The binder covered a patch of strands and adjoining loops on the molybdopterin synthase sulfur carrier subunit from Acidobacteriota. This surface offered aromatic and aliphatic side chains, exposed backbone groups and several charges.

Target sequence: MKVNVLFFGATADLVGSRAFETSLPETSVAADVISLLRAKYPNLRDRKLLVAVNEQYVGENTRLSNGDQLAVFTPVSGG

Starting 85-residue minibinder: SPPPLSEEELFAVMRDVVDDLRRELRRAEERAAEEGEDEEAAEALEEARRLIRYVKRMFLNILRQQGYDEDFVRERERELDELEQ

Here is the predicted structure of the unmutated complex.
Amino acid sequence: MKVNVLFFGATADLVGSRAFETSLPETSVAADVISLLRAKYPNLRDRKLLVAVNEQYVGENTRLSNGDQLAVFTPVSGG
Amino acid sequence: SPPPLSEEELFAVMRDVVDDLRRELRRAEERAAEEGEDEEAAEALEEARRLIRYVKRMFLNILRQQGYDEDFVRERERELDELEQ
Repeated sequence: MKVNVLFFGATADLVGSRAFETSLPETSVAADVISLLRAKYPNLRDRKLLVAVNEQYVGENTRLSNGDQLAVFTPVSGG
Repeated sequence: SPPPLSEEELFAVMRDVVDDLRRELRRAEERAAEEGEDEEAAEALEEARRLIRYVKRMFLNILRQQGYDEDFVRERERELDELEQ
């Protein structure tokens, strides 16, 4: 399946981009995206990361679906 | 269910994200004013507004999930609606 990830605020600054699209196994959960992002963007590794799926703030075990729009953000300033 | 955010954490992330999107909207508006009406400028404005709507709904959902009363939520909604002005 494919998902779209939006970055906002400090997270966008650390990544250097607003958006990231990726393919995932059909059994993926929100935590899998967080792990993938930390592997791809080392500046995220030491940050508390939170995720929304389709405008809903969700826990890490939330199952994902094809075409989901994720938002990733951090509650603390970084920079 | 998602881990709860402290009030301090929630408002810090709200302010950070709002500031980010104000800058993005302002840049898109300035591009449209300088270059006149073209397709890329119109698309940038539409995208900035779409991002703002996503963030507004997301933060209101967080407030409701964490048990803030509706008067508090409506006041925050008014503040977020001003983002587009």

The binder met the target through its N-terminal loop and first two helices. All structures and binding effects here were computed, and only experiments could confirm them. Each step mutated the best design so far and was compared with it.

## Step 1: E24K

Binder E24, in helix 1, formed a salt bridge with target R18. Reversing its charge left predicted affinity about the same, and the mutation was not kept. K24 lay against R18 despite their like charges, suggesting that the original pairing contributed little.

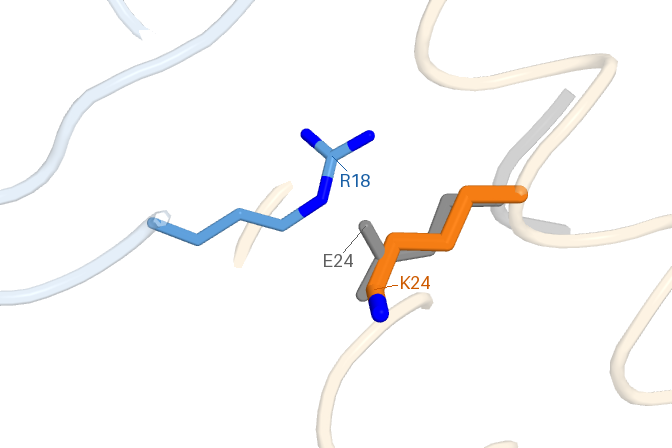
E24K beside target R18, with the old side chain in gray, the new one in orange and target residues in blue. Each close-up shows one of several predicted models, with close polar atoms joined by dashes; some don't hold up in repeat predictions, and the text doesn't count them.

## Step 2: P3I

The backbone of binder loop residue P3 hydrogen-bonded to target Y57. Isoleucine made no appreciable difference by the score, so proline stayed. The bond survived, as might be expected of a main-chain contact.

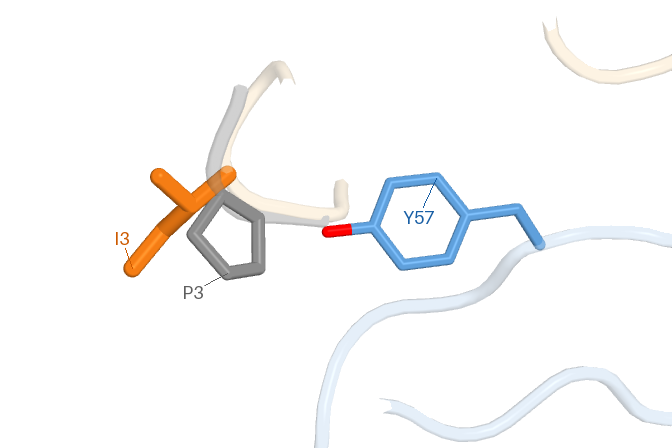
P3I with target Y57.

## Step 3: E9D

In helix 1, binder E9 paired with target K48 and rested against P75. Shortening it was computed to be neutral and was not adopted. Aspartate preserved both contacts, so either acid apparently sufficed.

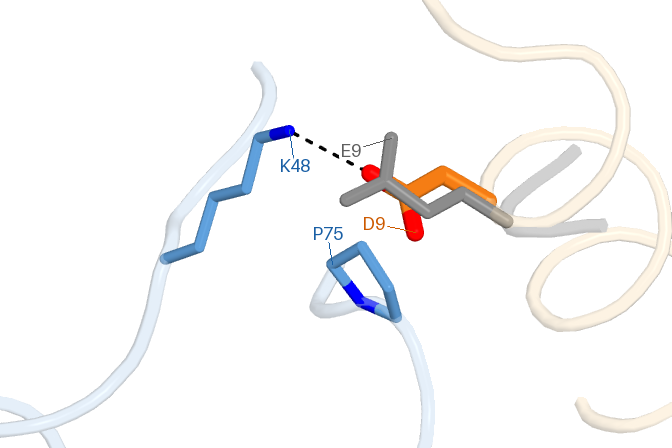
E9D with target K48 and P75.

## Step 4: P2L+E9W+L51W

Binder P2 touched target Y57 and V58, E9 paired with K48, and L51 in helix 2 met L6, F8 and R18. The modelled interface deteriorated sharply. L2 kept the proline's contacts, W9 spread over target K48, L50, T74 and P75 without a salt bridge, and W51 missed R18. Binder Y54 also lost hydrogen bonds. The bulky rings may have disturbed the fit, but no mutation was isolated.

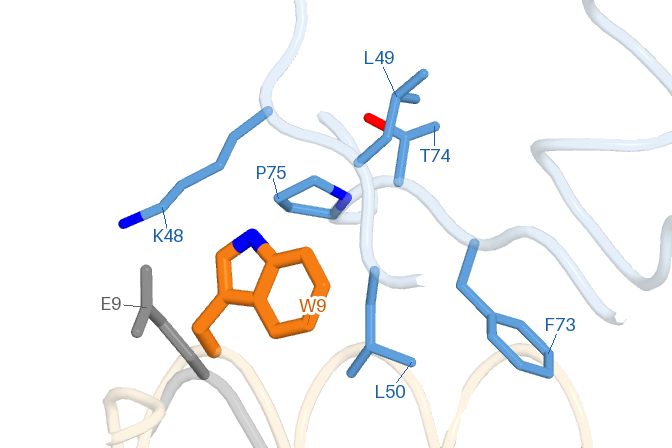
E9W among target K48, L50, T74 and P75.

## Step 5: P3Q+V13R+L21W

Binder P3 bonded to target Y57, while in helix 1 V13 lay against F73 and P75, and L21 against F8. Predicted affinity was lower. Q3 retained the backbone bond, but R13 reached toward target V76 and S77, and W21 toward R18. Giving up nonpolar contact with the target's phenylalanines was a plausible cost.

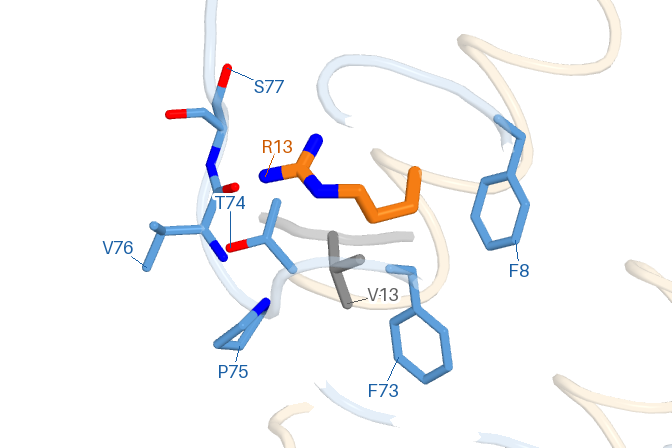
V13R near target F73, P75, V76 and S77.

## Step 6: L51M+Y54F+V55A

In helix 2, binder L51 contacted target L6, F8 and R18, and V55 touched F8. Y54 met target N54, E55, Q69 and A71, hydrogen-bonding to the backbone of all but A71. The combination was inferior by the score. M51 lost L6, A55 only grazed F8, and F54 reached F8 but had no hydroxyl for bonding. Thinner packing or the missing bonds could have been responsible.

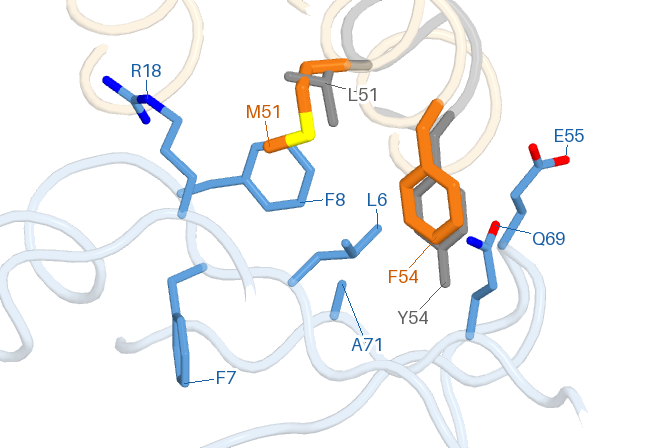
Y54F and L51M near target L6, F8, R18, E55, Q69 and A71.

## Step 7: D16K

Binder D16, in helix 1, touched target G9 and hydrogen-bonded to the A10 backbone. With lysine, predicted affinity was essentially unchanged, and aspartate remained. K16 stayed against G9 and formed a salt bridge with target D13, perhaps offsetting the loss of the A10 bond and of binder D20's contacts with G9.

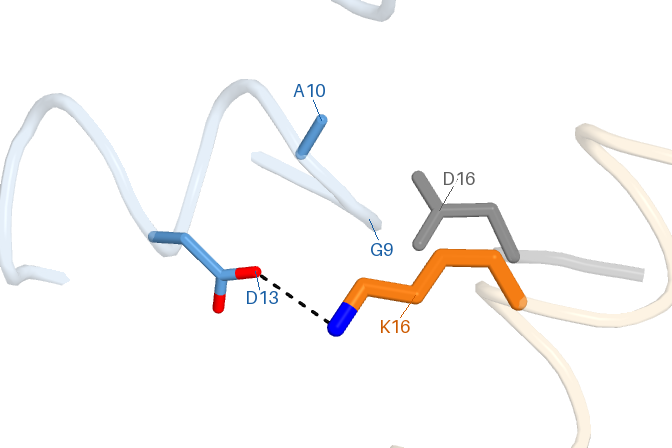
D16K with target G9, A10 and D13.

## Step 8: D20E+Y54Q+R57Y

Binder D20, in helix 1, bonded to the backbone of target G9 and paired with R18. Y54 bonded to the backbone around target E55 and Q69, and R57 paired with E55. This set was computed to be strongly unfavorable. All the new side chains made only glancing contact, so the loss probably reflected polar interactions removed from both helices without replacement.

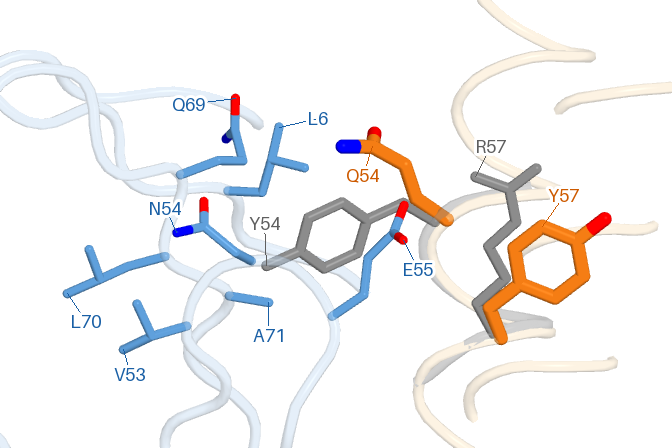
Y54Q and R57Y near target L6, N54, E55, Q69 and A71.

## Step 9: P2Y+P3W+D20H

Binder P2 and P3 lay along target Y57, with P2 also touching V58, while D20 engaged G9 and R18. The variant was far inferior by the score. Y2 merely brushed target G59, and W3 touched Y57 without the backbone bond. H20 bonded to target D13 in place of G9 and R18. Disruption at either site could have explained the decline.

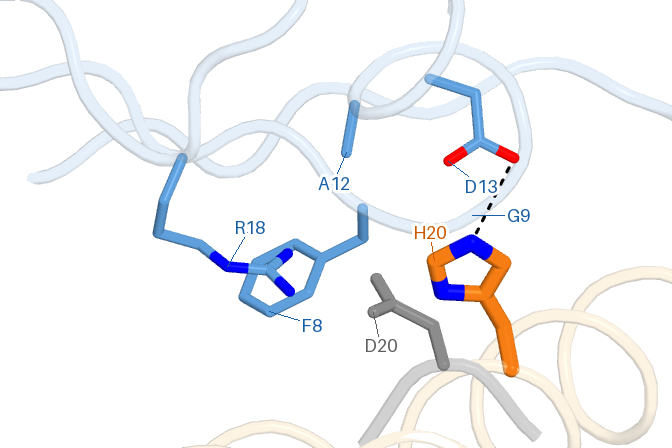
D20H with target G9, D13 and R18.

## Step 10: M58H

Binder M58, in helix 2, nestled against target A52, E55 and F73. Histidine made predicted affinity much lower. It gained a hydrogen bond to the E55 backbone but lost A52 and F73, and nearby binder Y54 lost backbone bonds. A flexible, nonpolar side chain seemed to suit this site better than a polar ring.

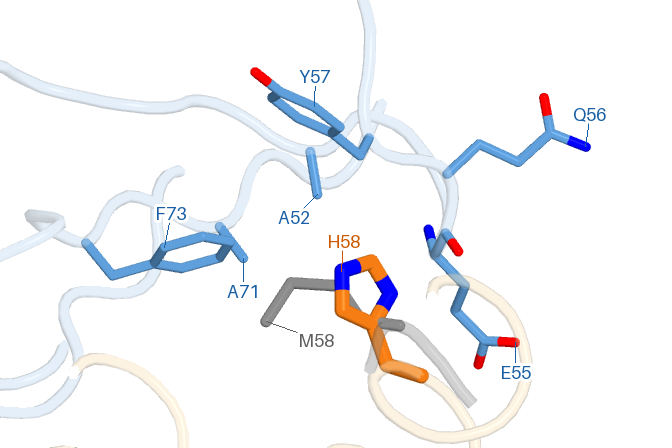
M58H with target A52, E55 and F73.

## Step 11: E47Y

Binder E47, in helix 2, had no consistent contact with the target. With tyrosine, the modelled interface improved, and this became the best design so far. Y47 lay against target R18. Aromatic rings can associate favorably with arginine, and this one probably extended the interface without sacrificing an existing contact.

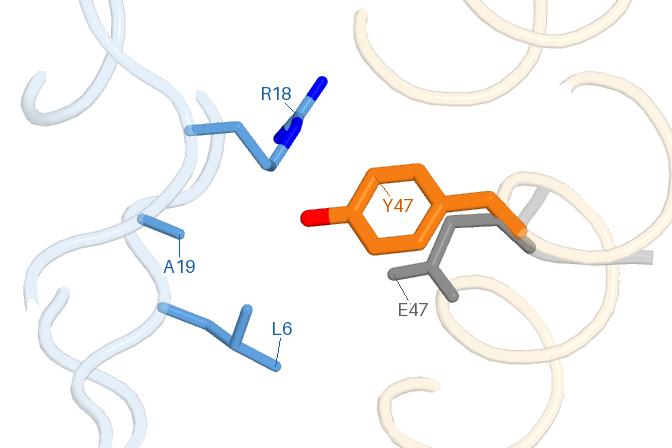
E47Y near target L6, R18 and A19.

## Step 12: P2A+D20N+F72S

Binder P2 touched target Y57 and V58, D20 engaged G9 and R18, and F72 in helix 3 had no lasting target contact. Predicted affinity was much lower. A2 kept the loop contacts and S72 remained off the interface. N20 hydrogen-bonded to target D13 and R18 but lost the salt bridge and the G9 backbone bond. This made it the likeliest cause, although F72S might have affected the binder's fold.

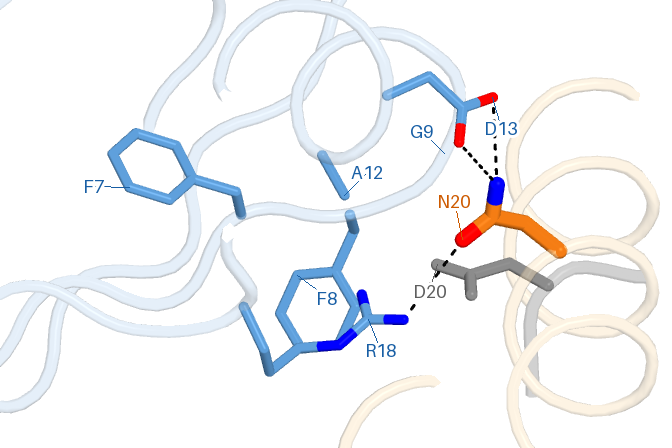
D20N with target G9, D13 and R18.

## Step 13: P2A+V17I+Y54I

Binder P2 met target Y57 and V58, and V17 in helix 1 touched F8. Y54 now contacted target L6, F8, E55, Q69 and A71, with backbone bonds to E55 and Q69. The combination was superior by the score and was carried forward alongside Y47.

A2 preserved its contacts, I17 reached target F73 as well as F8, and binder P3 and Q65 settled against Y57. I54 only skimmed the target. Added nonpolar packing may have supplied the gain, though no single mutation could be credited. The tyrosine's hydrogen bonds were dispensable in this setting, so their loss need not have explained the earlier declines.

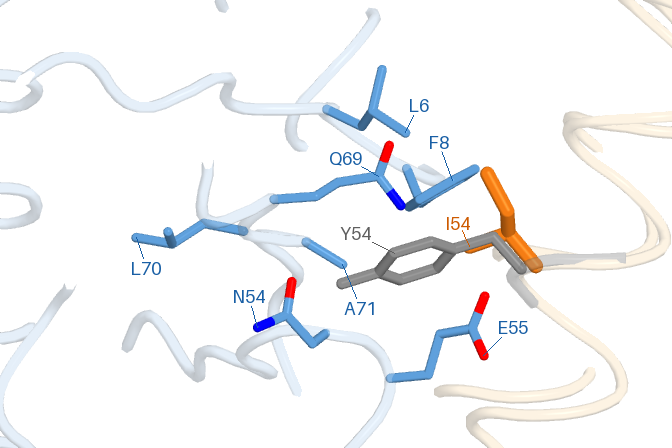
Y54I near target L6, F8, E55, Q69 and A71.

## Step 14: D20N

Binder D20 still bonded to target G9 and paired with R18. Asparagine, now introduced alone, was computed to be strongly unfavorable. N20 again exchanged those interactions for hydrogen bonds to target D13 and R18. Since the two side chains are similar in size, the result pointed to a need for the carboxylate, and suggested that D20N could account for step 12.

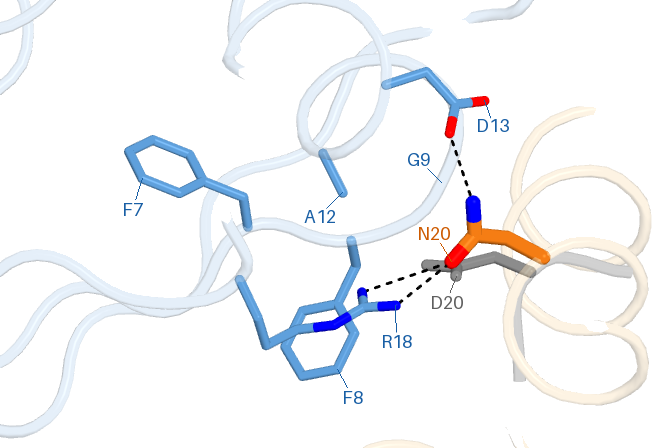
D20N beside target F8, G9, D13 and R18.

## Step 15: L5M

Binder loop residue L5 rested on target L50 and Y57. With methionine the modelled interface held steady, and leucine was retained. M5 touched the same residues, apparently providing equivalent nonpolar cover.

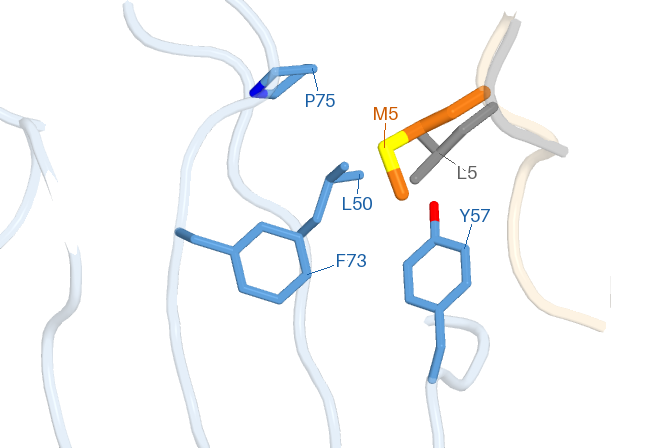
L5M with target L50 and Y57.

## Step 16: D20Y

Tyrosine next replaced binder D20, the partner of target G9 and R18. Predicted affinity fell steeply. Y20 lay against target F8, G9 and A12 without the backbone bond or salt bridge, while binder I17 lost F73 and L21 lost F8. The ring's packing apparently could not replace the short acid's interactions.

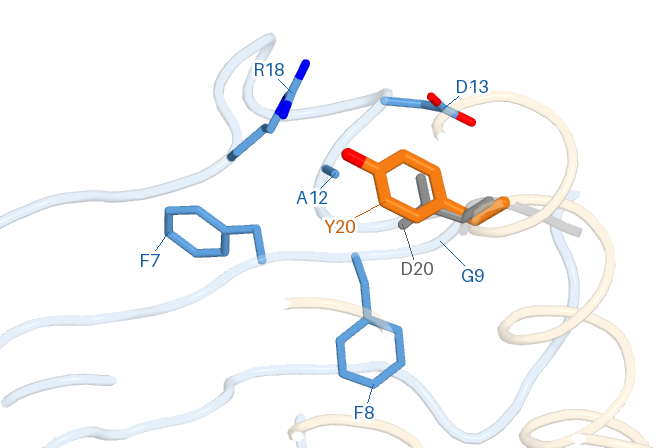
D20Y with target F8, G9, A12 and R18.

## Step 17: D16L

Binder D16 touched target G9 and A10 and bonded to the A10 backbone. With leucine, the modelled interface deteriorated greatly. L16 left both residues for target S77. Lysine had also lost the backbone bond but had found a charged partner, so the difference probably lay in leucine's inability to make any polar side-chain contact.

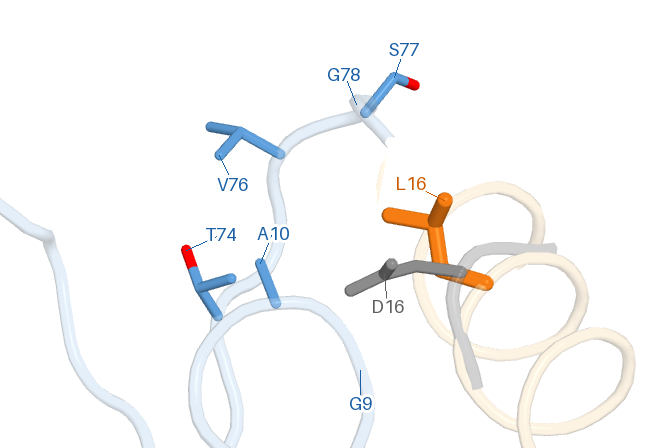
D16L near target G9, A10 and S77.

## Step 18: L5I+R15Q+E24F

Binder L5 touched target L50 and Y57, R15 in helix 1 had no persistent contact, and E24 paired with R18. The set was computed to be unfavorable. I5 kept the leucine's contacts and Q15 stayed off the interface. F24 lay against target R18, which lost contact with binder Y47 and L51, while binder I17 lost F73. Competition for R18 seemed likelier than the missing salt bridge, which E24K had given up without penalty.

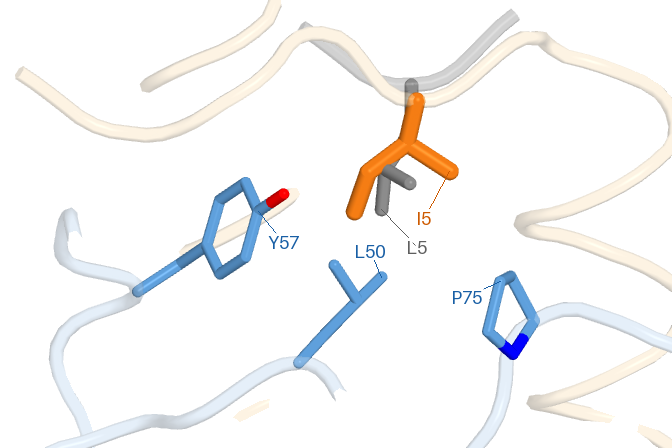
L5I with target L50, Y57 and P75.

## Step 19: L5I+E24F+A42Q

The mutations at binder L5, beside target L50 and Y57, and E24, beside R18, were repeated with one at A42, a helix 2 residue without regular target contact. Predicted affinity was again lower. Q42 stayed off the interface, and the same contacts disappeared as in step 18. This implicated the shared pair, without separating L5I from E24F.

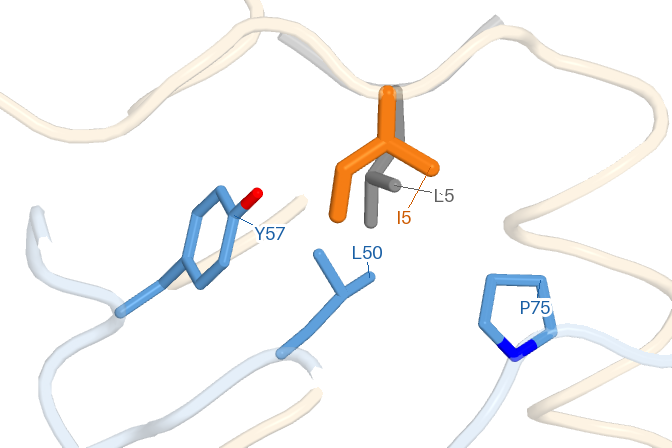
L5I beside target L50, Y57 and P75.

## The resulting design

The best design overall came from step 13 and carried P2A+V17I+E47Y+Y54I. It was superior to the start by the score, and its interface was predicted with confidence.

Final sequence: SAPPLSEEELFAVMRDIVDDLRRELRRAEERAAEEGEDEEAAEALEYARRLIRIVKRMFLNILRQQGYDEDFVRERERELDELEQ

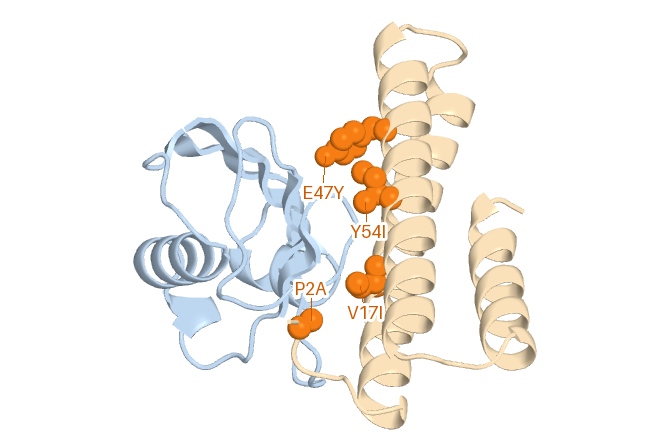
The final complex, with the target in pale blue, the binder in pale orange and side chains differing from the start as orange spheres.

The predictions favored nonpolar cover over target F8, A52 and F73, supplied by binder V13, I17, L21, L51, V55 and M58. Beside this patch, they favored aspartate at binder position 20, linking the target's G9 backbone and R18, and tyrosine at 47, lying against R18. Position 16 accepted aspartate or lysine, each with a polar partner. Binder A2, P3, L5, I62 and Q65 gathered around target Y57, and R57 and N61 engaged target E55.

There was latitude for isoleucine at binder position 3, methionine at 5, aspartate at 9 and lysine at 24, and position 54 did not require tyrosine. The predictions argued most clearly against replacing D20, placing leucine at 16 or putting histidine at 58. Less certainly, because the evidence came from combined mutations, they discouraged crowding in large aromatic residues or displacing Y47 and L51 from target R18.